# Side-chain replacements in a minibinder against a Lentisphaerota FAD/NAD(P)-binding domain-containing protein

The starting design was a 75-residue minibinder whose second and third helices lay across a helix and nearby strands and loops of its target, an FAD/NAD(P)-binding domain-containing protein from Lentisphaerota. All structures and binding outcomes here were computed, not measured.

Target sequence: MKISVHIIRQVDLVIIGGSSAAVETALALRQQGHSVFLVTPYTYFGEDYCAALNLHEVPASWQLGDNPRPAQVKLALLKKLLAADIDFLFQSYAIKLIYGAEEQFAGLLIGNRSGFQIIAAKAV

Starting design: DFAEEILKELADLKDKLGKNAEDMSEDDIEDFLKALFKIMSKFLRHSPIDEESRRNFKAEFKDLLDMMEEVLKRN

Binder L33, F37, M40 and L44 on helix 2 followed a largely hydrophobic track from target A71 to F88 and F90. On helix 3, binder F61, L65 and M68 covered target L75, L78 and L82. Salt bridges to target R69, K74, K79, D85 and D87 bordered this core. Each variant was made from the baseline, the best design up to that point.

## E26V+S41R+L72M

Binder E26 formed a salt bridge with target R69, S41 hydrogen-bonded to the backbone of target F90, and L72 rested against target A71 and Q72. This variant's predicted binding was weaker than that of the baseline, and it was dropped. It could not be placed reliably on the target, so no contacts explained the loss.

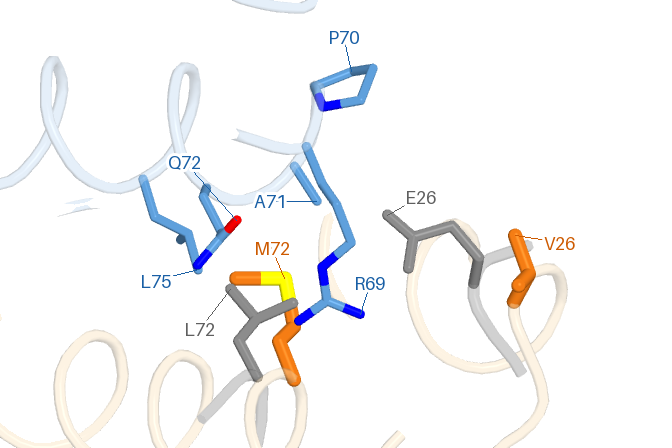
L72M and E26V near target R69, A71 and Q72, with old side chains in gray, new ones in orange and target residues in blue. These views use one predicted model apiece and draw its polar contacts as dashes; the discussion ignores those that don't recur across predictions.

## F37W+L72V

Binder F37 lay against target Y44, L78 and F90, while L72 touched target A71 and Q72. The pair was neutral for predicted binding and was not kept. The tryptophan additionally reached target T43 and K74, and the valine preserved the leucine's contacts, including its backbone hydrogen bond to target R69. Both sites seemed to tolerate a change in size.

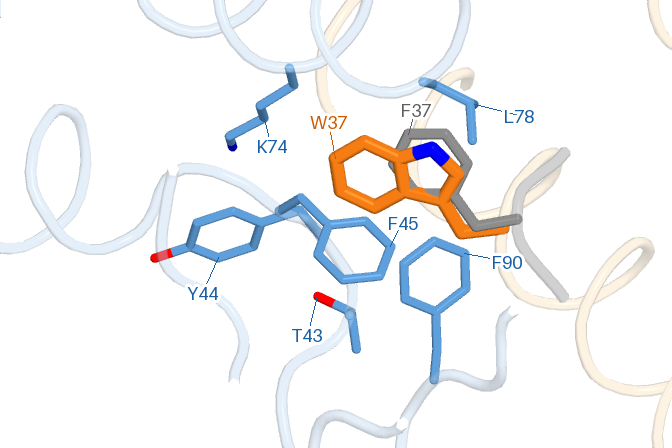
F37W among target T43, Y44, K74, L78 and F90.

## L44M+N75Q

Binder L44 sat on target D87 and F88, and the terminal N75 only grazed target R69. Built from the starting design, this variant was predicted to be the stronger binder and became the baseline. The methionine kept the same partners, while the glutamine hydrogen-bonded to target R69. Glutamine's extra reach or methionine's flexibility may have helped, but neither was tested alone.

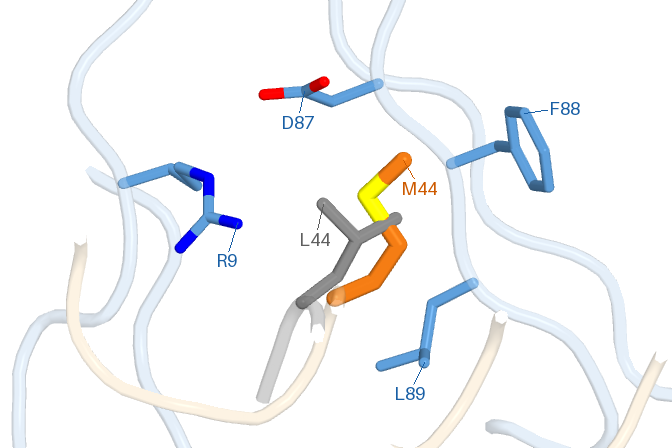
L44M beside target R9, D87, F88 and L89.

## F37Y+L65Q+E69D

Binder F37 contacted target Y44, K74, L78 and F90, L65 touched target L78 and K79, and E69 met target L75 and paired with K79. This form was predicted to grip less tightly and was discarded. The tyrosine traded target K74 for T43, the glutamine traded target L78 for L75, and the aspartate retained only the salt bridge. Added polarity over a hydrophobic surface was a plausible cost.

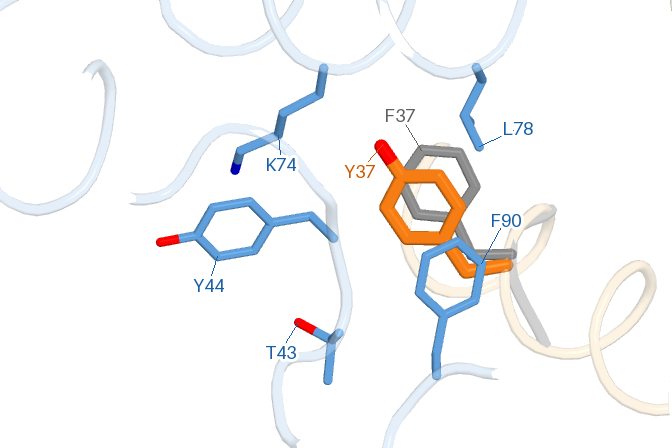
F37Y with target T43, Y44, K74, L78 and F90.

## S41N+K58R

In this baseline, binder S41 only brushed target L89 and F90, while K58 touched target L82 and formed salt bridges with target D85 and D87. Modelled binding was stronger than the baseline's, and both replacements were carried forward. The asparagine settled against target L89 and F90, hydrogen-bonding to the latter's backbone. The arginine kept both bridges and added hydrogen bonds to the target backbone at L81, L82 and I86. Either side chain may have helped by satisfying exposed backbone groups.

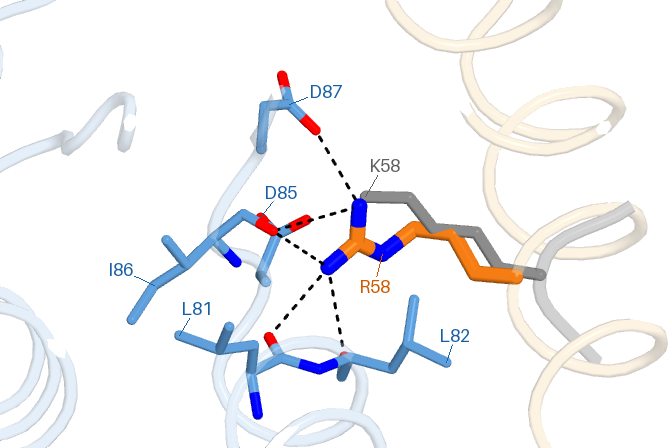
K58R beside target L81, L82, D85, I86 and D87.

## N41F

Binder N41 touched target L89 and F90 and bonded to the F90 backbone. The replacement was a heavy loser for predicted binding, so asparagine stayed. The ring met target L89, N112 and S114 but could not make the hydrogen bond, and binder M44 lost its contacts with target R9 and F88. The site probably suited a compact polar group better than a bulky ring.

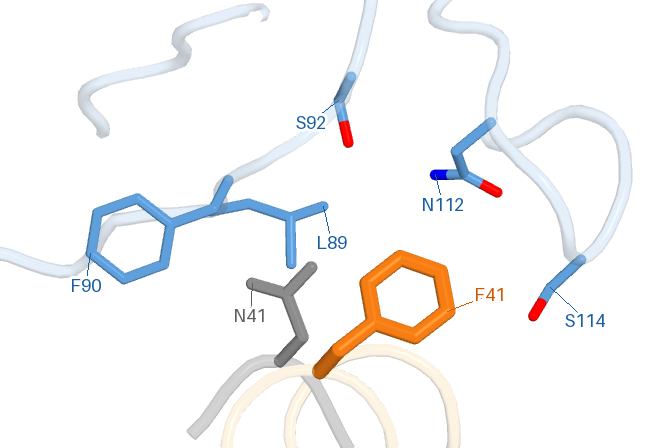
N41F near target L89, F90, N112 and S114.

## R58Y+L65F+L72I

Binder R58 paired with target D85 and D87, L65 lay on target L75, L78 and K79, and L72 met target R69, A71 and Q72. The variant was computed to be neither stronger nor weaker, and the baseline stood. The tyrosine gave up the salt bridges and backbone bonds but hydrogen-bonded to target D87. The phenylalanine added target L82, and the isoleucine changed no partners. Extra packing may have offset the lost polar contacts.

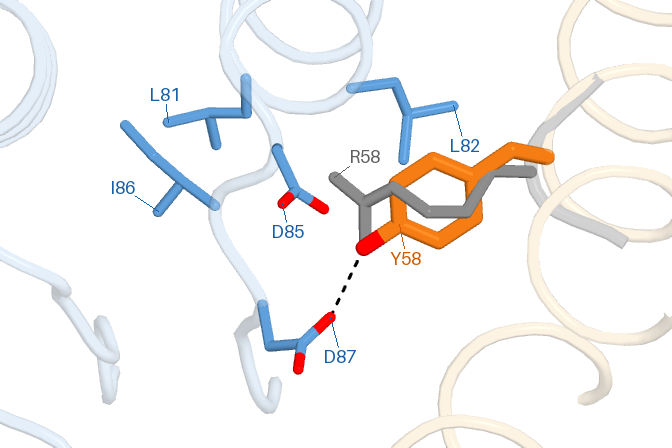
R58Y beside target L82, D85 and D87.

## R45L

Binder R45 leaned on target L89 and hydrogen-bonded to target S114. The R45L form was predicted to grip more tightly and became the baseline. The leucine kept target L89 and exchanged S114 for Q117. A compact hydrophobic side chain probably suited the target leucine better than a long charged one, even at the price of a hydrogen bond.

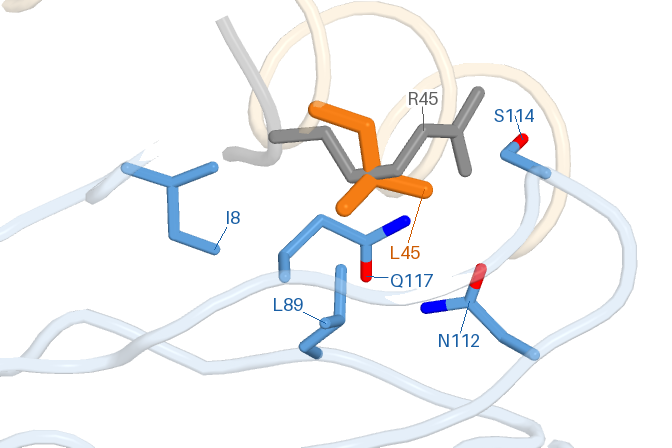
R45L among target I8, L89, S114 and Q117.

## S47P+L65I

Binder S47, in the loop after helix 2, touched target I8, and L65 contacted target L75, L78 and K79. Predicted binding exceeded that of the baseline, and both replacements were kept. The proline only skimmed target R9 and the isoleucine left target L78, while binder M40 gained target L78 and L82. A stiffer loop or a repacked core could have been responsible.

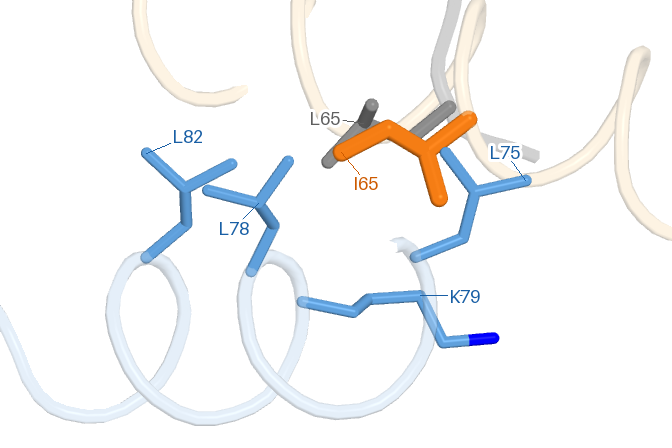
L65I facing target L75, L78, K79 and L82.

## D31E+E69L

Binder D31 had no lasting contact with the target, whereas E69 touched target L75 and formed a salt bridge with target K79. The pair was neutral for modelled binding and was not adopted. Binder E31 stayed unengaged, and the leucine lay against target Q72 and L75. The lost bridge seemed dispensable here, perhaps because binder D66 also engaged target K79.

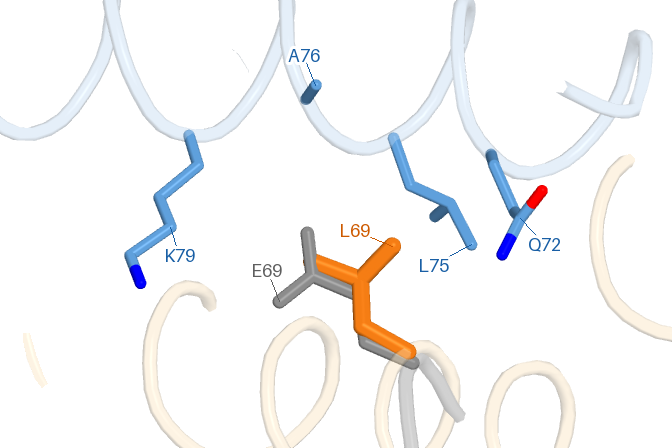
E69L near target Q72, L75, A76 and K79.

## L33V+E69Q

Binder L33 spanned target A71 and L75, and E69 paired with target K79. Against the baseline, this variant was predicted to be the weaker binder and was set aside. The valine lost target A71, and the glutamine made a hydrogen bond in place of the salt bridge. Since losing that bridge had just been tolerated, valine's shorter reach and poorer helix propensity were the likelier causes.

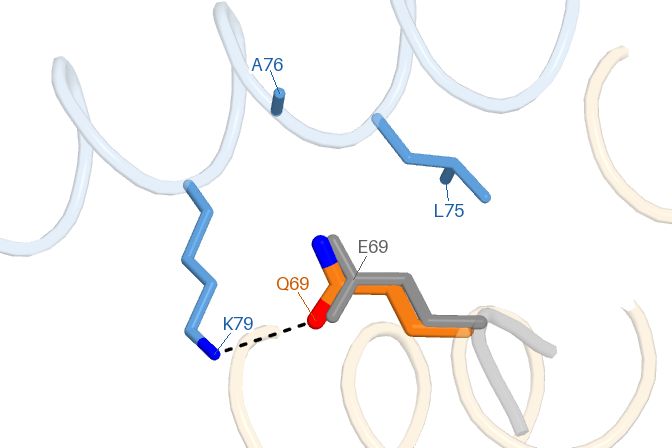
E69Q beside target L75, A76 and K79.

## L45D+R58Q

Binder L45 rested on target L89 and Q117, while R58 held target D85, D87 and the nearby backbone. This form gripped less tightly in the prediction and was dropped. The aspartate hydrogen-bonded to target N112 and S114, and the glutamine was left with a hydrogen bond to target D85. Placing a charge against target L89, giving up the arginine's network, or both probably outweighed the new bonds.

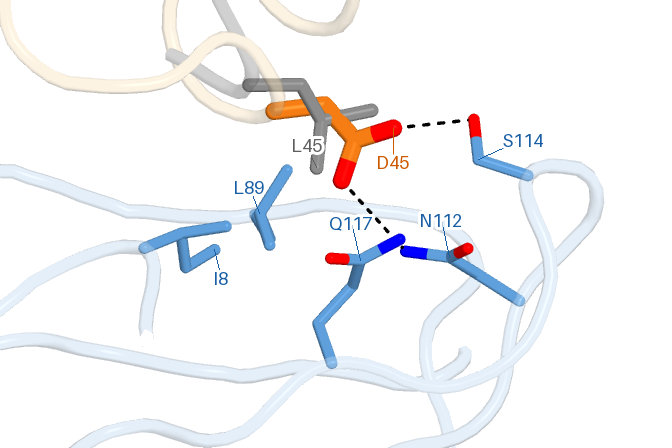
L45D among target L89, N112, S114 and Q117.

## H46E

Binder H46 was a loop residue with no persistent target partner in this baseline. Computed binding was weaker than the baseline's, so histidine remained. The glutamate found no partner either, and although packing shifted around binder F37 and M40, the contacts did not explain the result.

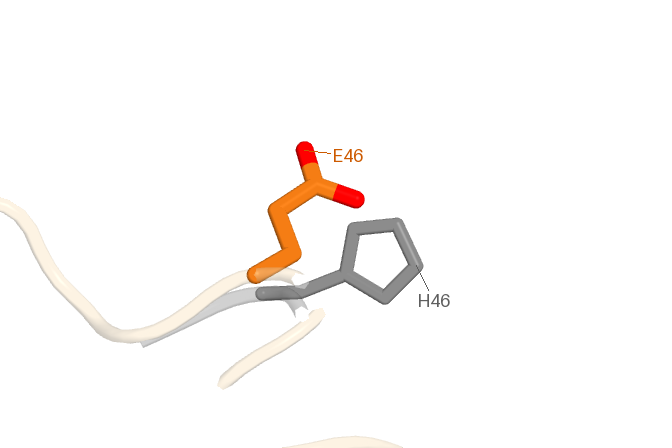
H46E, with no target residue close enough to be drawn.

## D12G+F37G+M40I

Binder D12 on helix 1 had no stable target contact, F37 now touched target T43, F90 and Q91, and M40 met target L78, L82, F88 and F90. The combination was a winner for predicted binding, and all three were carried forward. Binder G37 scarcely reached target F90, I40 kept target L78 and F88, and L33 gained target K74. The reduced packing did not explain the gain, though removing the ring may have let helix 2 sit more comfortably.

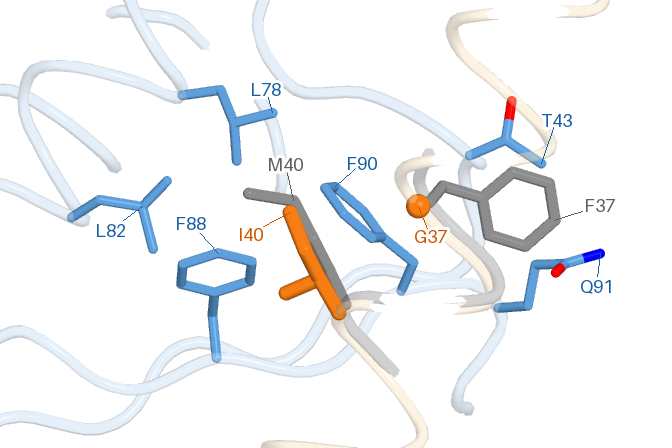
M40I and F37G near target T43, L78, F88 and F90.

## E30K+K34R

Binder E30 formed a salt bridge with target K74, and K34 made only glancing contact with target T43. The variant was predicted to be neither the stronger nor the weaker binder and was not kept. Neither new side chain engaged the target steadily, suggesting that this peripheral bridge contributed little.

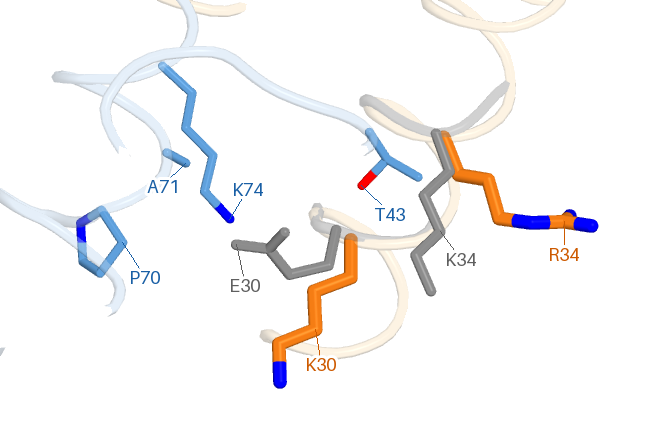
E30K and K34R with target T43, P70, A71 and K74.

## G18R+R58K

Binder G18 had no regular target partner, while R58 paired with target D85 and D87 and bonded to the target backbone at L82 and I86. This form was expected to grip about as tightly, leaving the baseline unchanged. Binder R18 stayed unengaged, and the lysine kept only the salt bridges. The backbone bonds thus seemed optional, hinting that asparagine had mattered more in S41N+K58R.

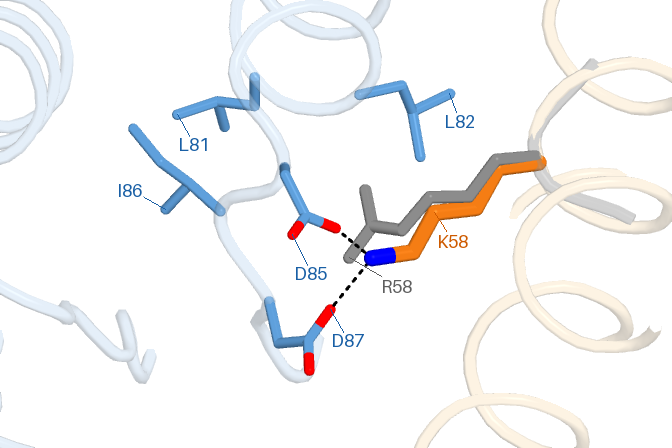
R58K beside target L82, D85, I86 and D87.

## M44R+E69L

Binder M44 lay along target D87, F88 and L89, and E69 touched target L75 and paired with target K79. Predicted binding was far weaker than that of the baseline, and the variant was rejected. The arginine gained a salt bridge with target D87 and a hydrogen bond to the target F88 backbone, but lost target L89 and R9. The leucine touched only target L75. Because E69L had been tolerated earlier, the likelier cause was M44R, which may have buried a charge and disturbed binder R58.

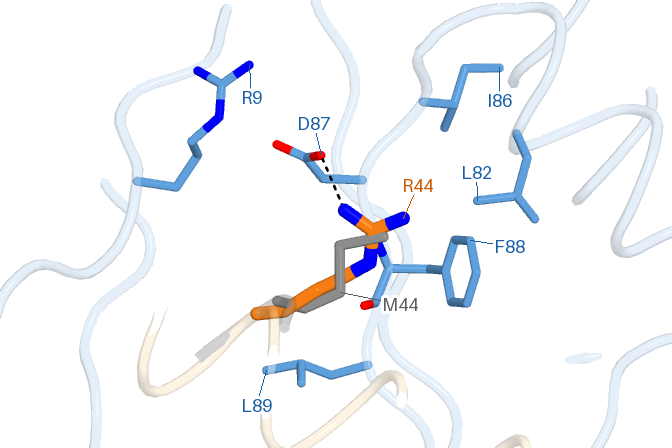
M44R among target R9, D87, F88 and L89.

## The final design

The best design came from the D12G+F37G+M40I variant and was predicted to bind far better than the start, with a confidently modelled interface. Altogether it carried D12G+F37G+M40I+S41N+L44M+R45L+S47P+K58R+L65I+N75Q.

Final sequence: DFAEEILKELAGLKDKLGKNAEDMSEDDIEDFLKALGKIINKFMLHPPIDEESRRNFRAEFKDLIDMMEEVLKRQ

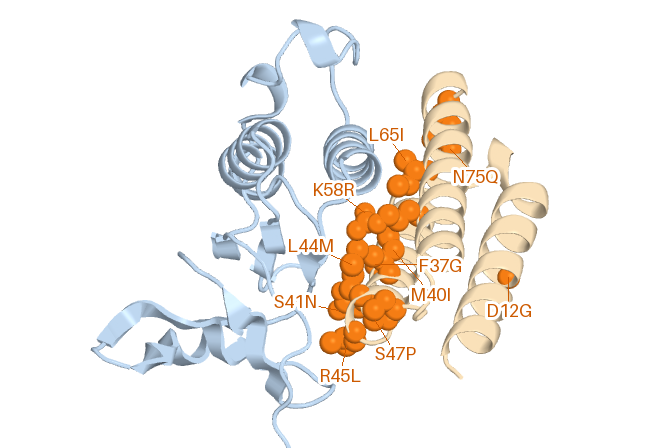
The final complex, with the target in pale blue, the binder in pale orange and side chains that differ from the start as orange spheres.

## What the predictions favored

The predictions favored a hydrophobic core, with binder L33, I40, F61, I65 and M68 covering target L75, L78, L82 and F88. The clearest preferences lay along target D87 to F90: a compact hydrogen-bonding asparagine at binder position 41 and nonpolar side chains at 44 and 45. R45L was the only gain traced to a single replacement; the others, including the loop proline and terminal glutamine, arrived in combinations.

At the rim, arginine or lysine at binder position 58 complemented target D85 and D87, although tyrosine was tolerated in one combination. The salt bridges from binder E30 and E69 appeared expendable, and position 37 needed no aromatic ring.

The predictions argued directly against phenylalanine at binder position 41 and glutamate at 46. Less certainly, since these came with other replacements, they disfavored arginine at 44, aspartate at 45, glutamine at 58 or 65, and valine at 33. New polar bonds did not rescue variants that put a charge on the target's hydrophobic strand surface.